The target is a BrnT family toxin from Cyanophyceae.

Target sequence: MARSRFYLDRLKSTSNVHFPIEMKYQWDNNKATGNLRKHGIDFADAVSIFKDDLAITIFDERFEEERYVTIGIDALGRVLVVVYTVRGDEIRLISARKATRKEQQQYQEG

Starting antibody Fv, with heavy and light chains each numbered sequentially: VH: QVQLVQSGGGLVKPGGSLRLSCAASGFTSSSSLSSWIRQAPGKGLEWVSDISGRSGSTEYADFVKGRLTISRDNVKNSMYLHMNSLRVEDTAVYYCARLYEDYLVWGQGTLVTVSA VL: EIVMTQSPGTLSLSPGETATLSCRASQMVLNELLAWYQQRRGQAPRLLIYGTSTRATDTPDRFRGSGSGTDFILTISRLEPEDFAVYYCQYLSLGTITFGQGTKLEIK

Predicted complex (target, then binder):
Amino acid sequence: MARSRFYLDRLKSTSNVHFPIEMKYQWDNNKATGNLRKHGIDFADAVSIFKDDLAITIFDERFEEERYVTIGIDALGRVLVVVYTVRGDEIRLISARKATRKEQQQYQEG
Amino acid sequence: QVQLVQSGGGLVKPGGSLRLSCAASGFTSSSSLSSWIRQAPGKGLEWVSDISGRSGSTEYADFVKGRLTISRDNVKNSMYLHMNSLRVEDTAVYYCARLYEDYLVWGQGTLVTVSA
Amino acid sequence: EIVMTQSPGTLSLSPGETATLSCRASQMVLNELLAWYQQRRGQAPRLLIYGTSTRATDTPDRFRGSGSGTDFILTISRLEPEDFAVYYCQYLSLGTITFGQGTKLEIK
């Protein structure tokens, strides 16, 4: 539908990205602290979105290391936008924020 | 230390052709996005074209489609802007740029003057 | 598709004052993809800030970036004579690179 088009419409969609059950989550502690201050989202809580089978994942191939953006619901019921990289079985978080109302509508309509 | 060094440019008559070159050094990968951006005298910055280092896919601003062609040579770590059917309004400083980490690295700029 | 609109077009201030420059996106954008540039007369653009708020190497700490969603701000405290220049916001849009039209910061 229109889930992959909210502002990432020219990136390749990977809506069926499957991560192993035993993914390792990692991040820079300074970025995590900054993200919590800027956006109010703790990276440790944000990783629960990767269990959302309905999450939308889009990757951005323009960077030397490919970046992913996942829009999904966390264990607290919040729809988040999470930016990260993947190296083998490791997911490295870069940022996490609450989805806007428009982004929440796109997630729910999908 | 990453660097983009430009060459080419100069004076050309309307309808003429020119090739701009941009050589990269210090980058650890050829997979990131490369771009051309221009600035006409007294005007703002204007995106011209992109090429993916990974797929080779290209994108062009509406005003330049069909006249300007971007290309890359990953072996030489260089990219090019092939300019044809040039118009007076194409007169600008042309910058190459390449995505590195979280930001664009820019070349020094090269002037293209299209004048009778 | 995404349009970045800067305001004001021209800002006239004196050295020592604080400048506030606005950049508004036509759609929601990712903070990681937004940057600010300074361009002094006769020079190439210079990266000041990337990722909305991260200062580039050699950017003085009087330059601060902030914002999220559609509204982004560049604040320049304690203006120095060399700060009177044109400022551009830039976004790494999908399939393109989008620039604002610029804000000229000129001496009063």

Every structure and binding effect described here is computed, and none has been measured.

## Design 1: heavy L99P

Heavy L99, in CDR-H3, rests against the target's R62 and F63. Does heavy L99P damage predicted binding?

It does, severely, and no reliable pose emerges. Proline probably cannot replace leucine's nonpolar surface, and its ring may distort the loop. The starting design remains the parent.

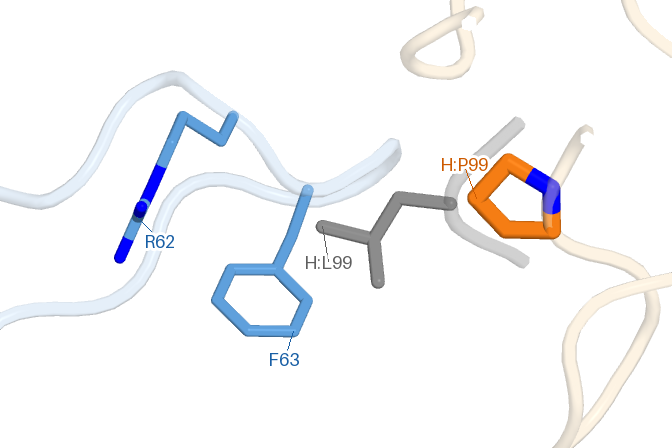
Heavy L99P laid onto the parent's pose near target R62 and F63, with the old side chain gray, the new one orange and target residues blue. Only one of the repeated predictions is pictured each time, with dashes for its possible hydrogen bonds; the description keeps to bonds found in a majority of the models.

## Design 2: light G95W

Light G95, in CDR-L3, grazes the target's R10 and R62. Would light G95W outcompete the parent for the target?

No, it is predicted to lose, and its placement is uncertain. Tryptophan may be too bulky here, or the loop may need glycine's flexibility.

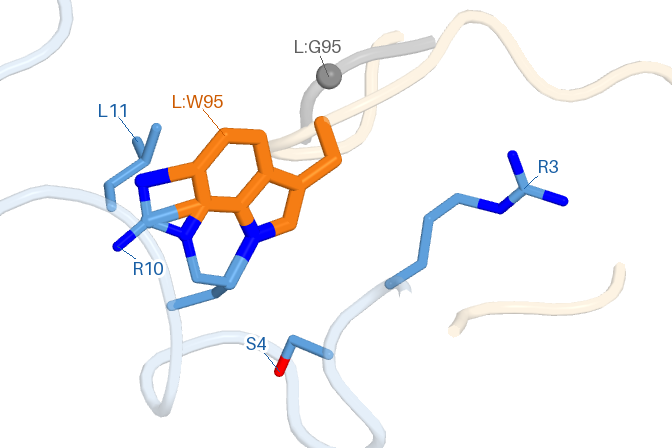
Light G95W with target R3, S4, R10 and L11.

## Design 3: heavy R54M

Heavy R54, in CDR-H2, hydrogen-bonds to the target's backbone at E61, F63 and E64, lies against E61 and E66, and forms a salt bridge with E66. What does heavy R54M do to predicted affinity?

It reduces it, leaving no dependable pose. Methionine keeps much of the length but offers neither charge nor hydrogen-bond donors, a likely mismatch for this acidic loop.

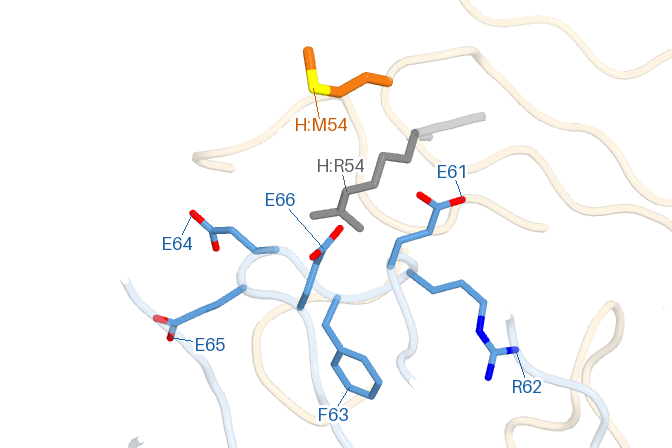
Heavy R54M beside target residues E61 to E66.

## Design 4: heavy L33A/light Y91K

Heavy L33, in CDR-H1, leans on the target's R62 and shares a backbone hydrogen bond with it. Light Y91 has no lasting target contact. With heavy L33A/light Y91K, would the complex be more or less stable?

Much less stable, by prediction, with no trustworthy pose. Alanine may leave R62 unsupported, or lysine may disturb the base of CDR-L3; the pairing hides which matters.

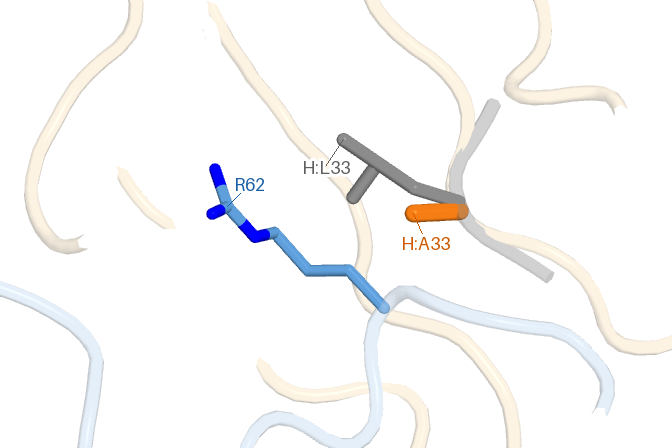
Heavy L33A next to target R62.

## Design 5: light N31Y

Light N31, in CDR-L1, only brushes the target's H39. Does light N31Y weaken or strengthen binding?

It strengthens predicted binding, and this design becomes the parent. The tyrosine lies against target D60, F63, V69 and V83 and hydrogen-bonds to D60. A ring with a polar tip seems well suited to a greasy patch with an acidic edge. Nearby, light E32 trades its hydrogen bond to target S95 for a salt bridge with target K38.

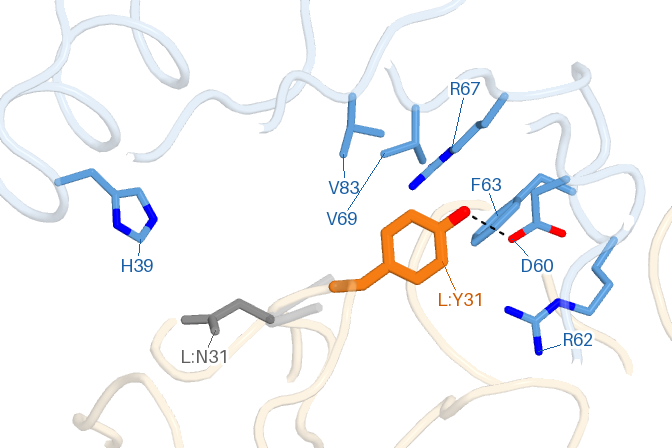
Light N31Y among target H39, D60, F63, V69 and V83.

## Design 6: light E32Y

Light E32 now pairs with the target's K38. Does light E32Y harm binding?

It does; predicted binding suffers, so the glutamate stays. The pose shifts, and the new tyrosine hydrogen-bonds to target D60 and meets F63, V69 and V83. Light Y31 already serves that patch in the parent, so the change probably gives up a salt bridge for little new grip.

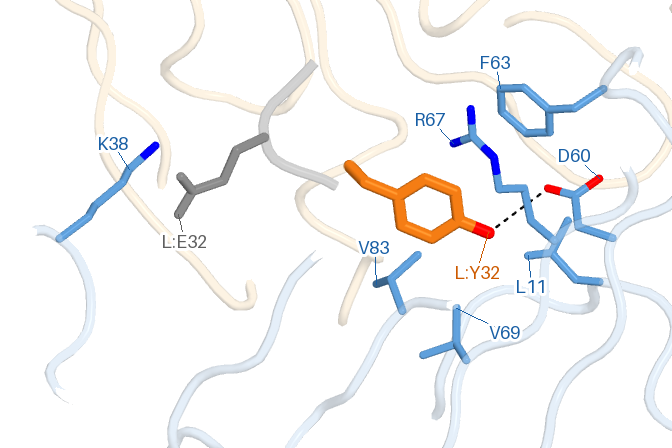
Light E32Y with target K38, D60, F63, V69 and V83.

## Design 7: heavy L33F/light T52M

Heavy L33 holds the target's R62 through backbone and side chain, while light T52, in CDR-L2, skims target K38. Would heavy L33F/light T52M beat the parent?

No, it is expected to bind less well. The phenylalanine keeps the R62 contacts and the methionine settles against K38, but heavy S31 and S32 lose their hold on target E64, and S32 also leaves F63. The larger ring may displace CDR-H1, though neither change is tested alone.

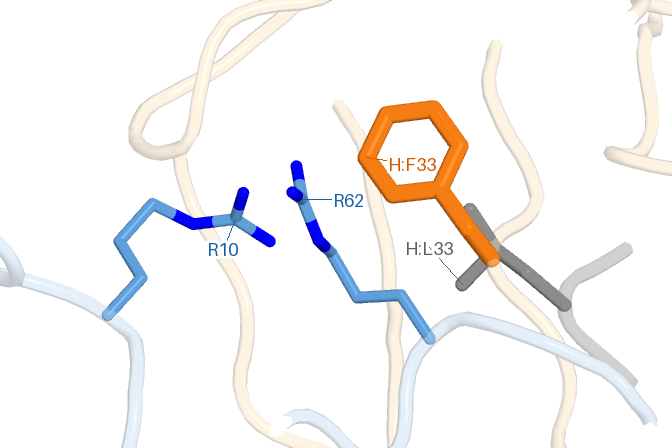
Heavy L33F near target R10 and R62.

## Design 8: heavy R54N/light Y31S

Heavy R54 grips the target's acidic loop from E61 to E66, and light Y31 covers target D60, F63, V69 and V83. How does heavy R54N/light Y31S affect affinity?

Predicted affinity falls sharply, and the complex cannot be placed reliably. Both replacements are shorter, so the binder may be loosening two separate holds at once.

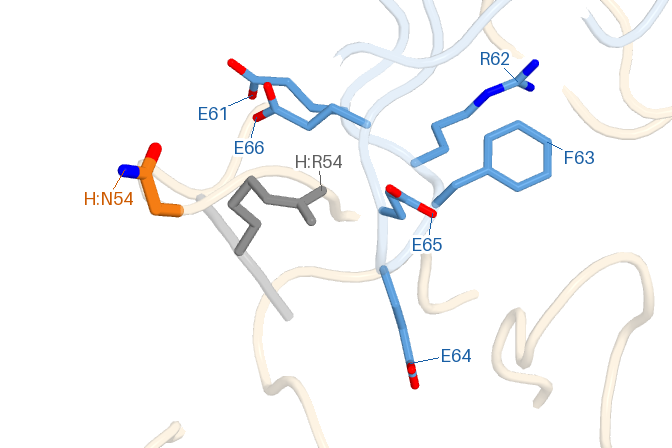
Heavy R54N beside target residues E61 to E66.

## Design 9: light Y31S/T96P

Light Y31 sits on the patch around the target's F63 and V69, while light T96, in CDR-L3, scarcely reaches target R10. Would light Y31S/T96P make the complex more or less stable?

Less stable, in the prediction. Neither new residue keeps a consistent target contact, the pose moves, and light E32 loses its salt bridge to target K38. The missing ring is the likelier cause, though proline could contribute.

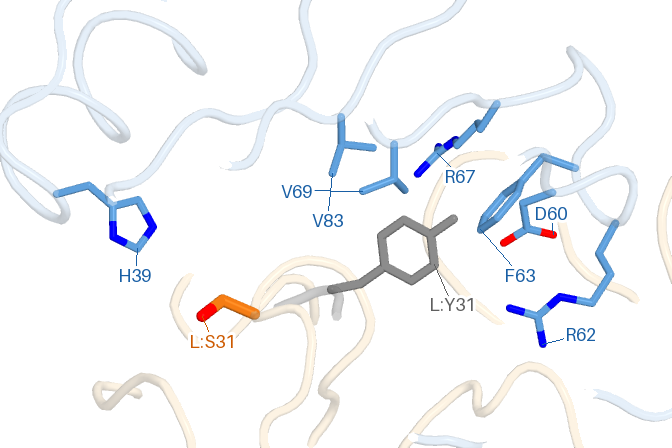
Light Y31S with target D60, F63, V69 and V83.

## Design 10: heavy S32G/light L30Y

Heavy S32 rests on the target's F63 and E64, and light L30 on target Y7 and V69. Does heavy S32G/light L30Y loosen or tighten binding?

It tightens computed binding, and both changes enter the parent. The tyrosine spreads across target I58, V69, I71 and E103 and hydrogen-bonds to Q106, while the glycine only grazes R62, F63 and E64. The contacts point to the ring, which covers nonpolar surface and finds a partner for its hydroxyl, but its effect is not isolated.

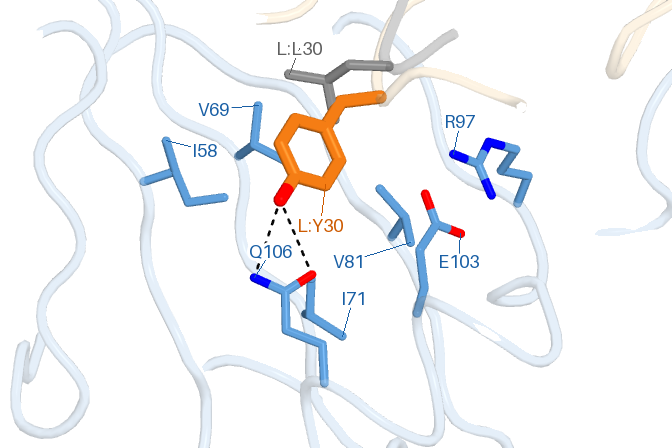
Light L30Y among target I58, V69, I71, E103 and Q106.

## Design 11: heavy G32S/R54S

Heavy G32 lightly touches target R62, F63 and E64, and heavy R54 still bonds to the acidic loop. Does heavy G32S/R54S hurt binding?

It doesn't; predicted binding is about the same, and the parent is kept. Heavy S54 lacks the salt bridge but hydrogen-bonds to target E61 through its backbone. Heavy S52 and S55 let go of E61, while heavy F27, T28 and the restored S32 engage target E64. These new contacts may compensate, so the arginine appears replaceable in this setting.

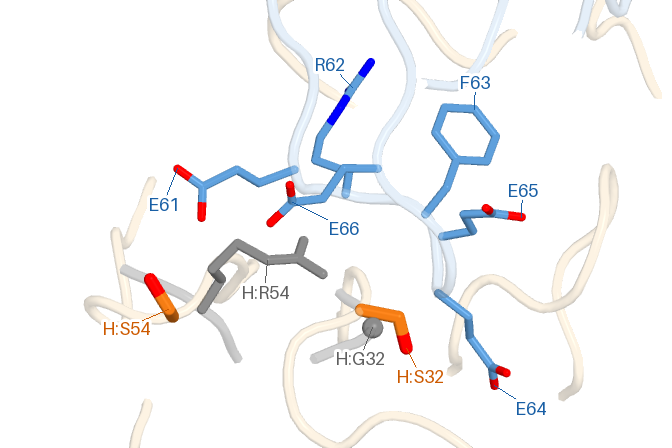
Heavy R54S and G32S along target residues E61 to E66.

## Design 12: light V29D/L94I

Light V29 makes glancing contact with the target's R97 and E103, and light L94 lies against target Y7. Would light V29D/L94I outcompete the parent?

Yes, the prediction favors it, and it becomes the parent. Light D29 hydrogen-bonds through its backbone to target R97, light I94 nestles against target L11 and I58, and light Y30 now reaches target V81. Isoleucine's branching may fit this nonpolar spot better, and aspartate may benefit from the nearby positive charge, but their shares cannot be separated.

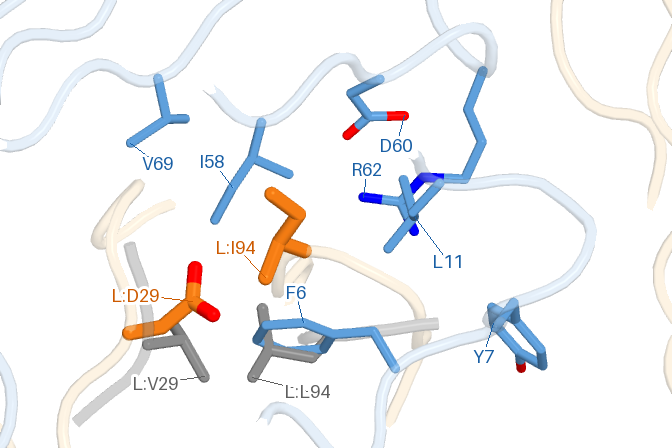
Light L94I and V29D, with target Y7, L11, I58 and D60.

## Design 13: light L33Q/S93R

Light L33 presses on the target's F63, and the backbone of light S93 hydrogen-bonds to target R62. What happens to affinity with light L33Q/S93R?

It is predicted to drop steeply. The glutamine loses F63, while the arginine retains the backbone bond. Removing a nonpolar partner from F63 could be costly, as could bringing a positive charge near R62.

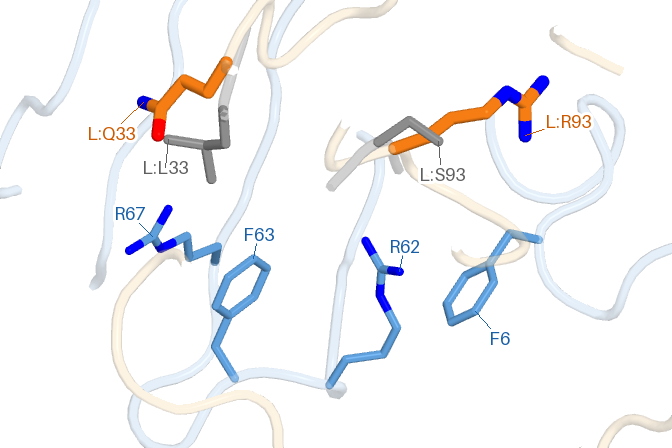
Light S93R and L33Q with target F6, R62, F63 and R67.

## Design 14: heavy L99F

Heavy L99 still lies against the target's R62 and F63. If heavy L99F went in, would the complex gain or lose stability?

It would lose a great deal of modelled stability. The phenylalanine touches F63 but no longer R62, and new contacts from heavy S31 and light L92 do not make up for it. With proline also faring badly, this site seems to need leucine's particular shape as well as its greasiness.

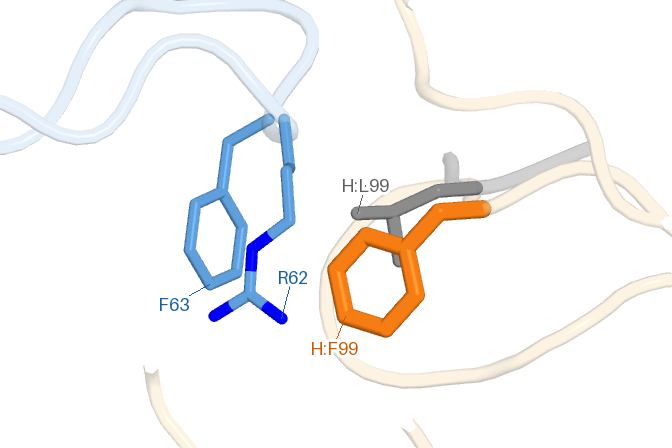
Heavy L99F beside target R62 and F63.

## Design 15: light Y31K

Light Y31 hydrogen-bonds to the target's D60 and covers F63, V69 and V83. Does light Y31K weaken or strengthen binding?

It greatly weakens predicted binding. The lysine touches only V83 and forms no salt bridge with D60. The pose shifts, taking heavy R54 off target E66 and light Y30 off target I58. Like asparagine and serine, lysine lacks the broad flat face this patch seems to prefer.

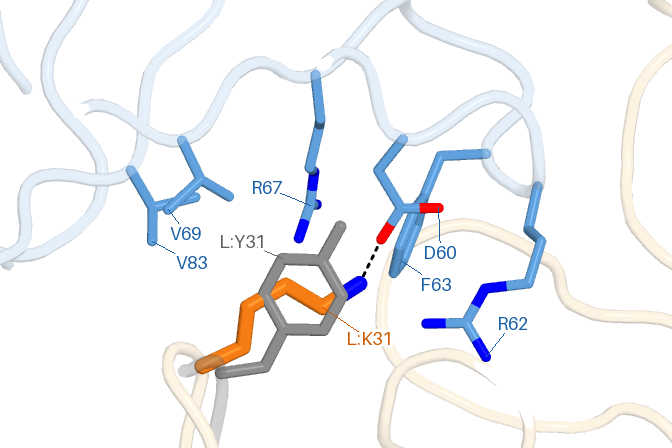
Light Y31K among target D60, F63, V69 and V83.

## Design 16: light T96P

Light T96 sits at the fringe of the target's Y7 and R62. Does light T96P alone impair binding?

It doesn't; computed binding holds steady, and the parent is unchanged. The proline makes no lasting target contact, though light I94 now meets target D60 and the light G95 backbone bonds to target R62. This tolerance suggests that light Y31S drove the loss in design 9, although the parent was different then.

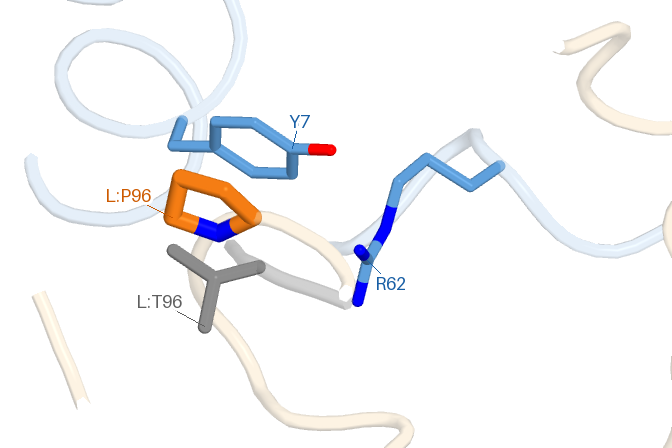
Light T96P near target Y7 and R62.

## Design 17: heavy S29D/light L33T

Heavy S29 rests against the target's E64, and light L33 against target F63. Would heavy S29D/light L33T win out over the parent?

No, it is predicted to lose. The aspartate puts a negative charge beside E64, the threonine fails to hold F63, and light E32 loses its salt bridge to target K38. Charge repulsion and lost nonpolar contact are both plausible causes.

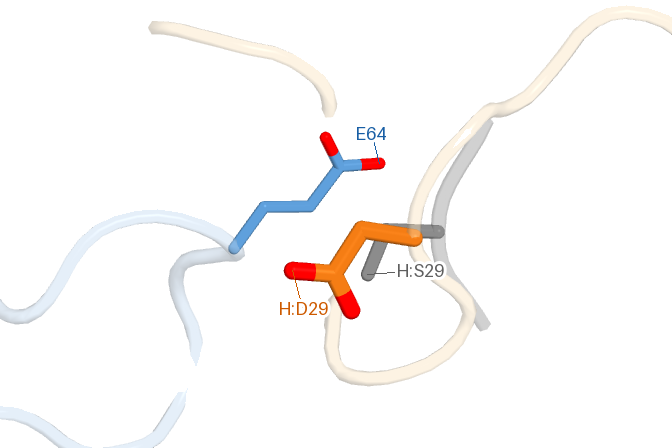
Heavy S29D next to target E64.

## Design 18: heavy R54Y/light S93F

Heavy R54 bonds to the target's loop backbone and pairs with E66, while light S93 holds target R62 through its backbone. What does heavy R54Y/light S93F do to affinity?

It lowers predicted affinity by a wide margin. The tyrosine lies against target E61 and E66 and bonds to the E64 backbone, but loses the salt bridge and the other backbone bonds. The phenylalanine keeps the R62 bond. Since serine was tolerated at heavy 54, lost charge may not be the whole explanation; bulk at either site could matter.

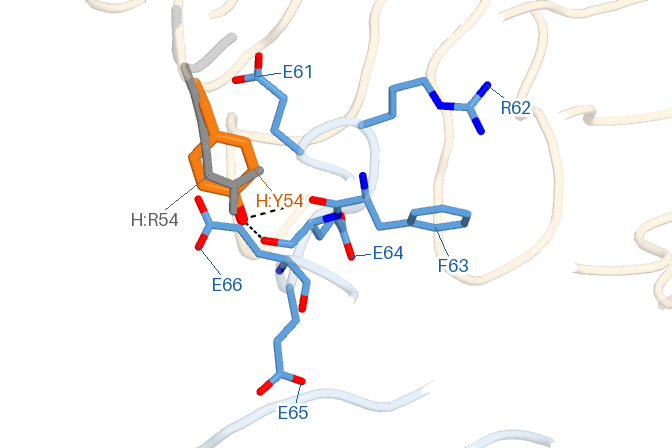
Heavy R54Y beside target residues E61 to E66.

## What the target wants

The best design is design 12, carrying heavy S32G and light V29D/L30Y/N31Y/L94I. It is predicted to bind far better than the start, with a confidently modelled interface.

Final sequence: VH: QVQLVQSGGGLVKPGGSLRLSCAASGFTSSSGLSSWIRQAPGKGLEWVSDISGRSGSTEYADFVKGRLTISRDNVKNSMYLHMNSLRVEDTAVYYCARLYEDYLVWGQGTLVTVSA VL: EIVMTQSPGTLSLSPGETATLSCRASQMDYYELLAWYQQRRGQAPRLLIYGTSTRATDTPDRFRGSGSGTDFILTISRLEPEDFAVYYCQYLSIGTITFGQGTKLEIK

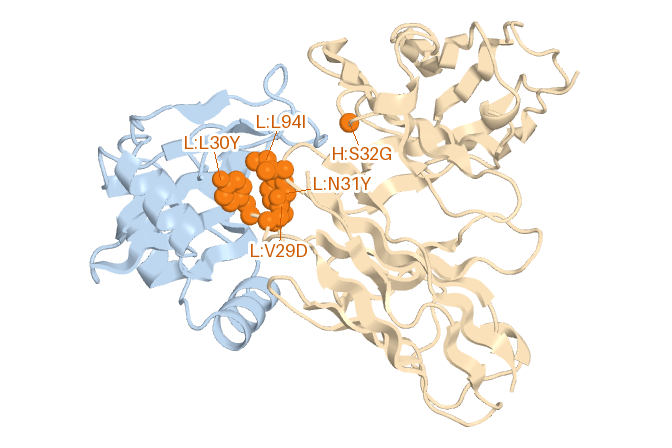
The final complex, with the target pale blue, the binder pale orange and side chains that differ from the start as orange spheres.

The predictions favor aromatic rings with polar tips on the target's nonpolar strand surface. The clearest case is tyrosine at light 31, covering target F63, V69 and V83 while bonding to D60. Tyrosine at light 30 extends the cover to target I58, I71 and V81, and isoleucine at light 94 meets target L11 and I58, though each arrived with another change.

Around target R62 and F63, they favor leucines at heavy 99 and, less certainly, at heavy 33 and light 33. Charges work best in complementary pairs: light E32 with target K38, heavy D102 with target R67, heavy D50 with target R10, and heavy R54 with target E66. That last position can also take serine when heavy 32 is serine.

The predictions argue against proline or phenylalanine at heavy 99, methionine at heavy 54, tryptophan at light 95, tyrosine at light 32, and small or charged replacements for light Y31. Paired changes also caution against large side chains at light 93, polar ones at light 33, and a negative charge beside target E64.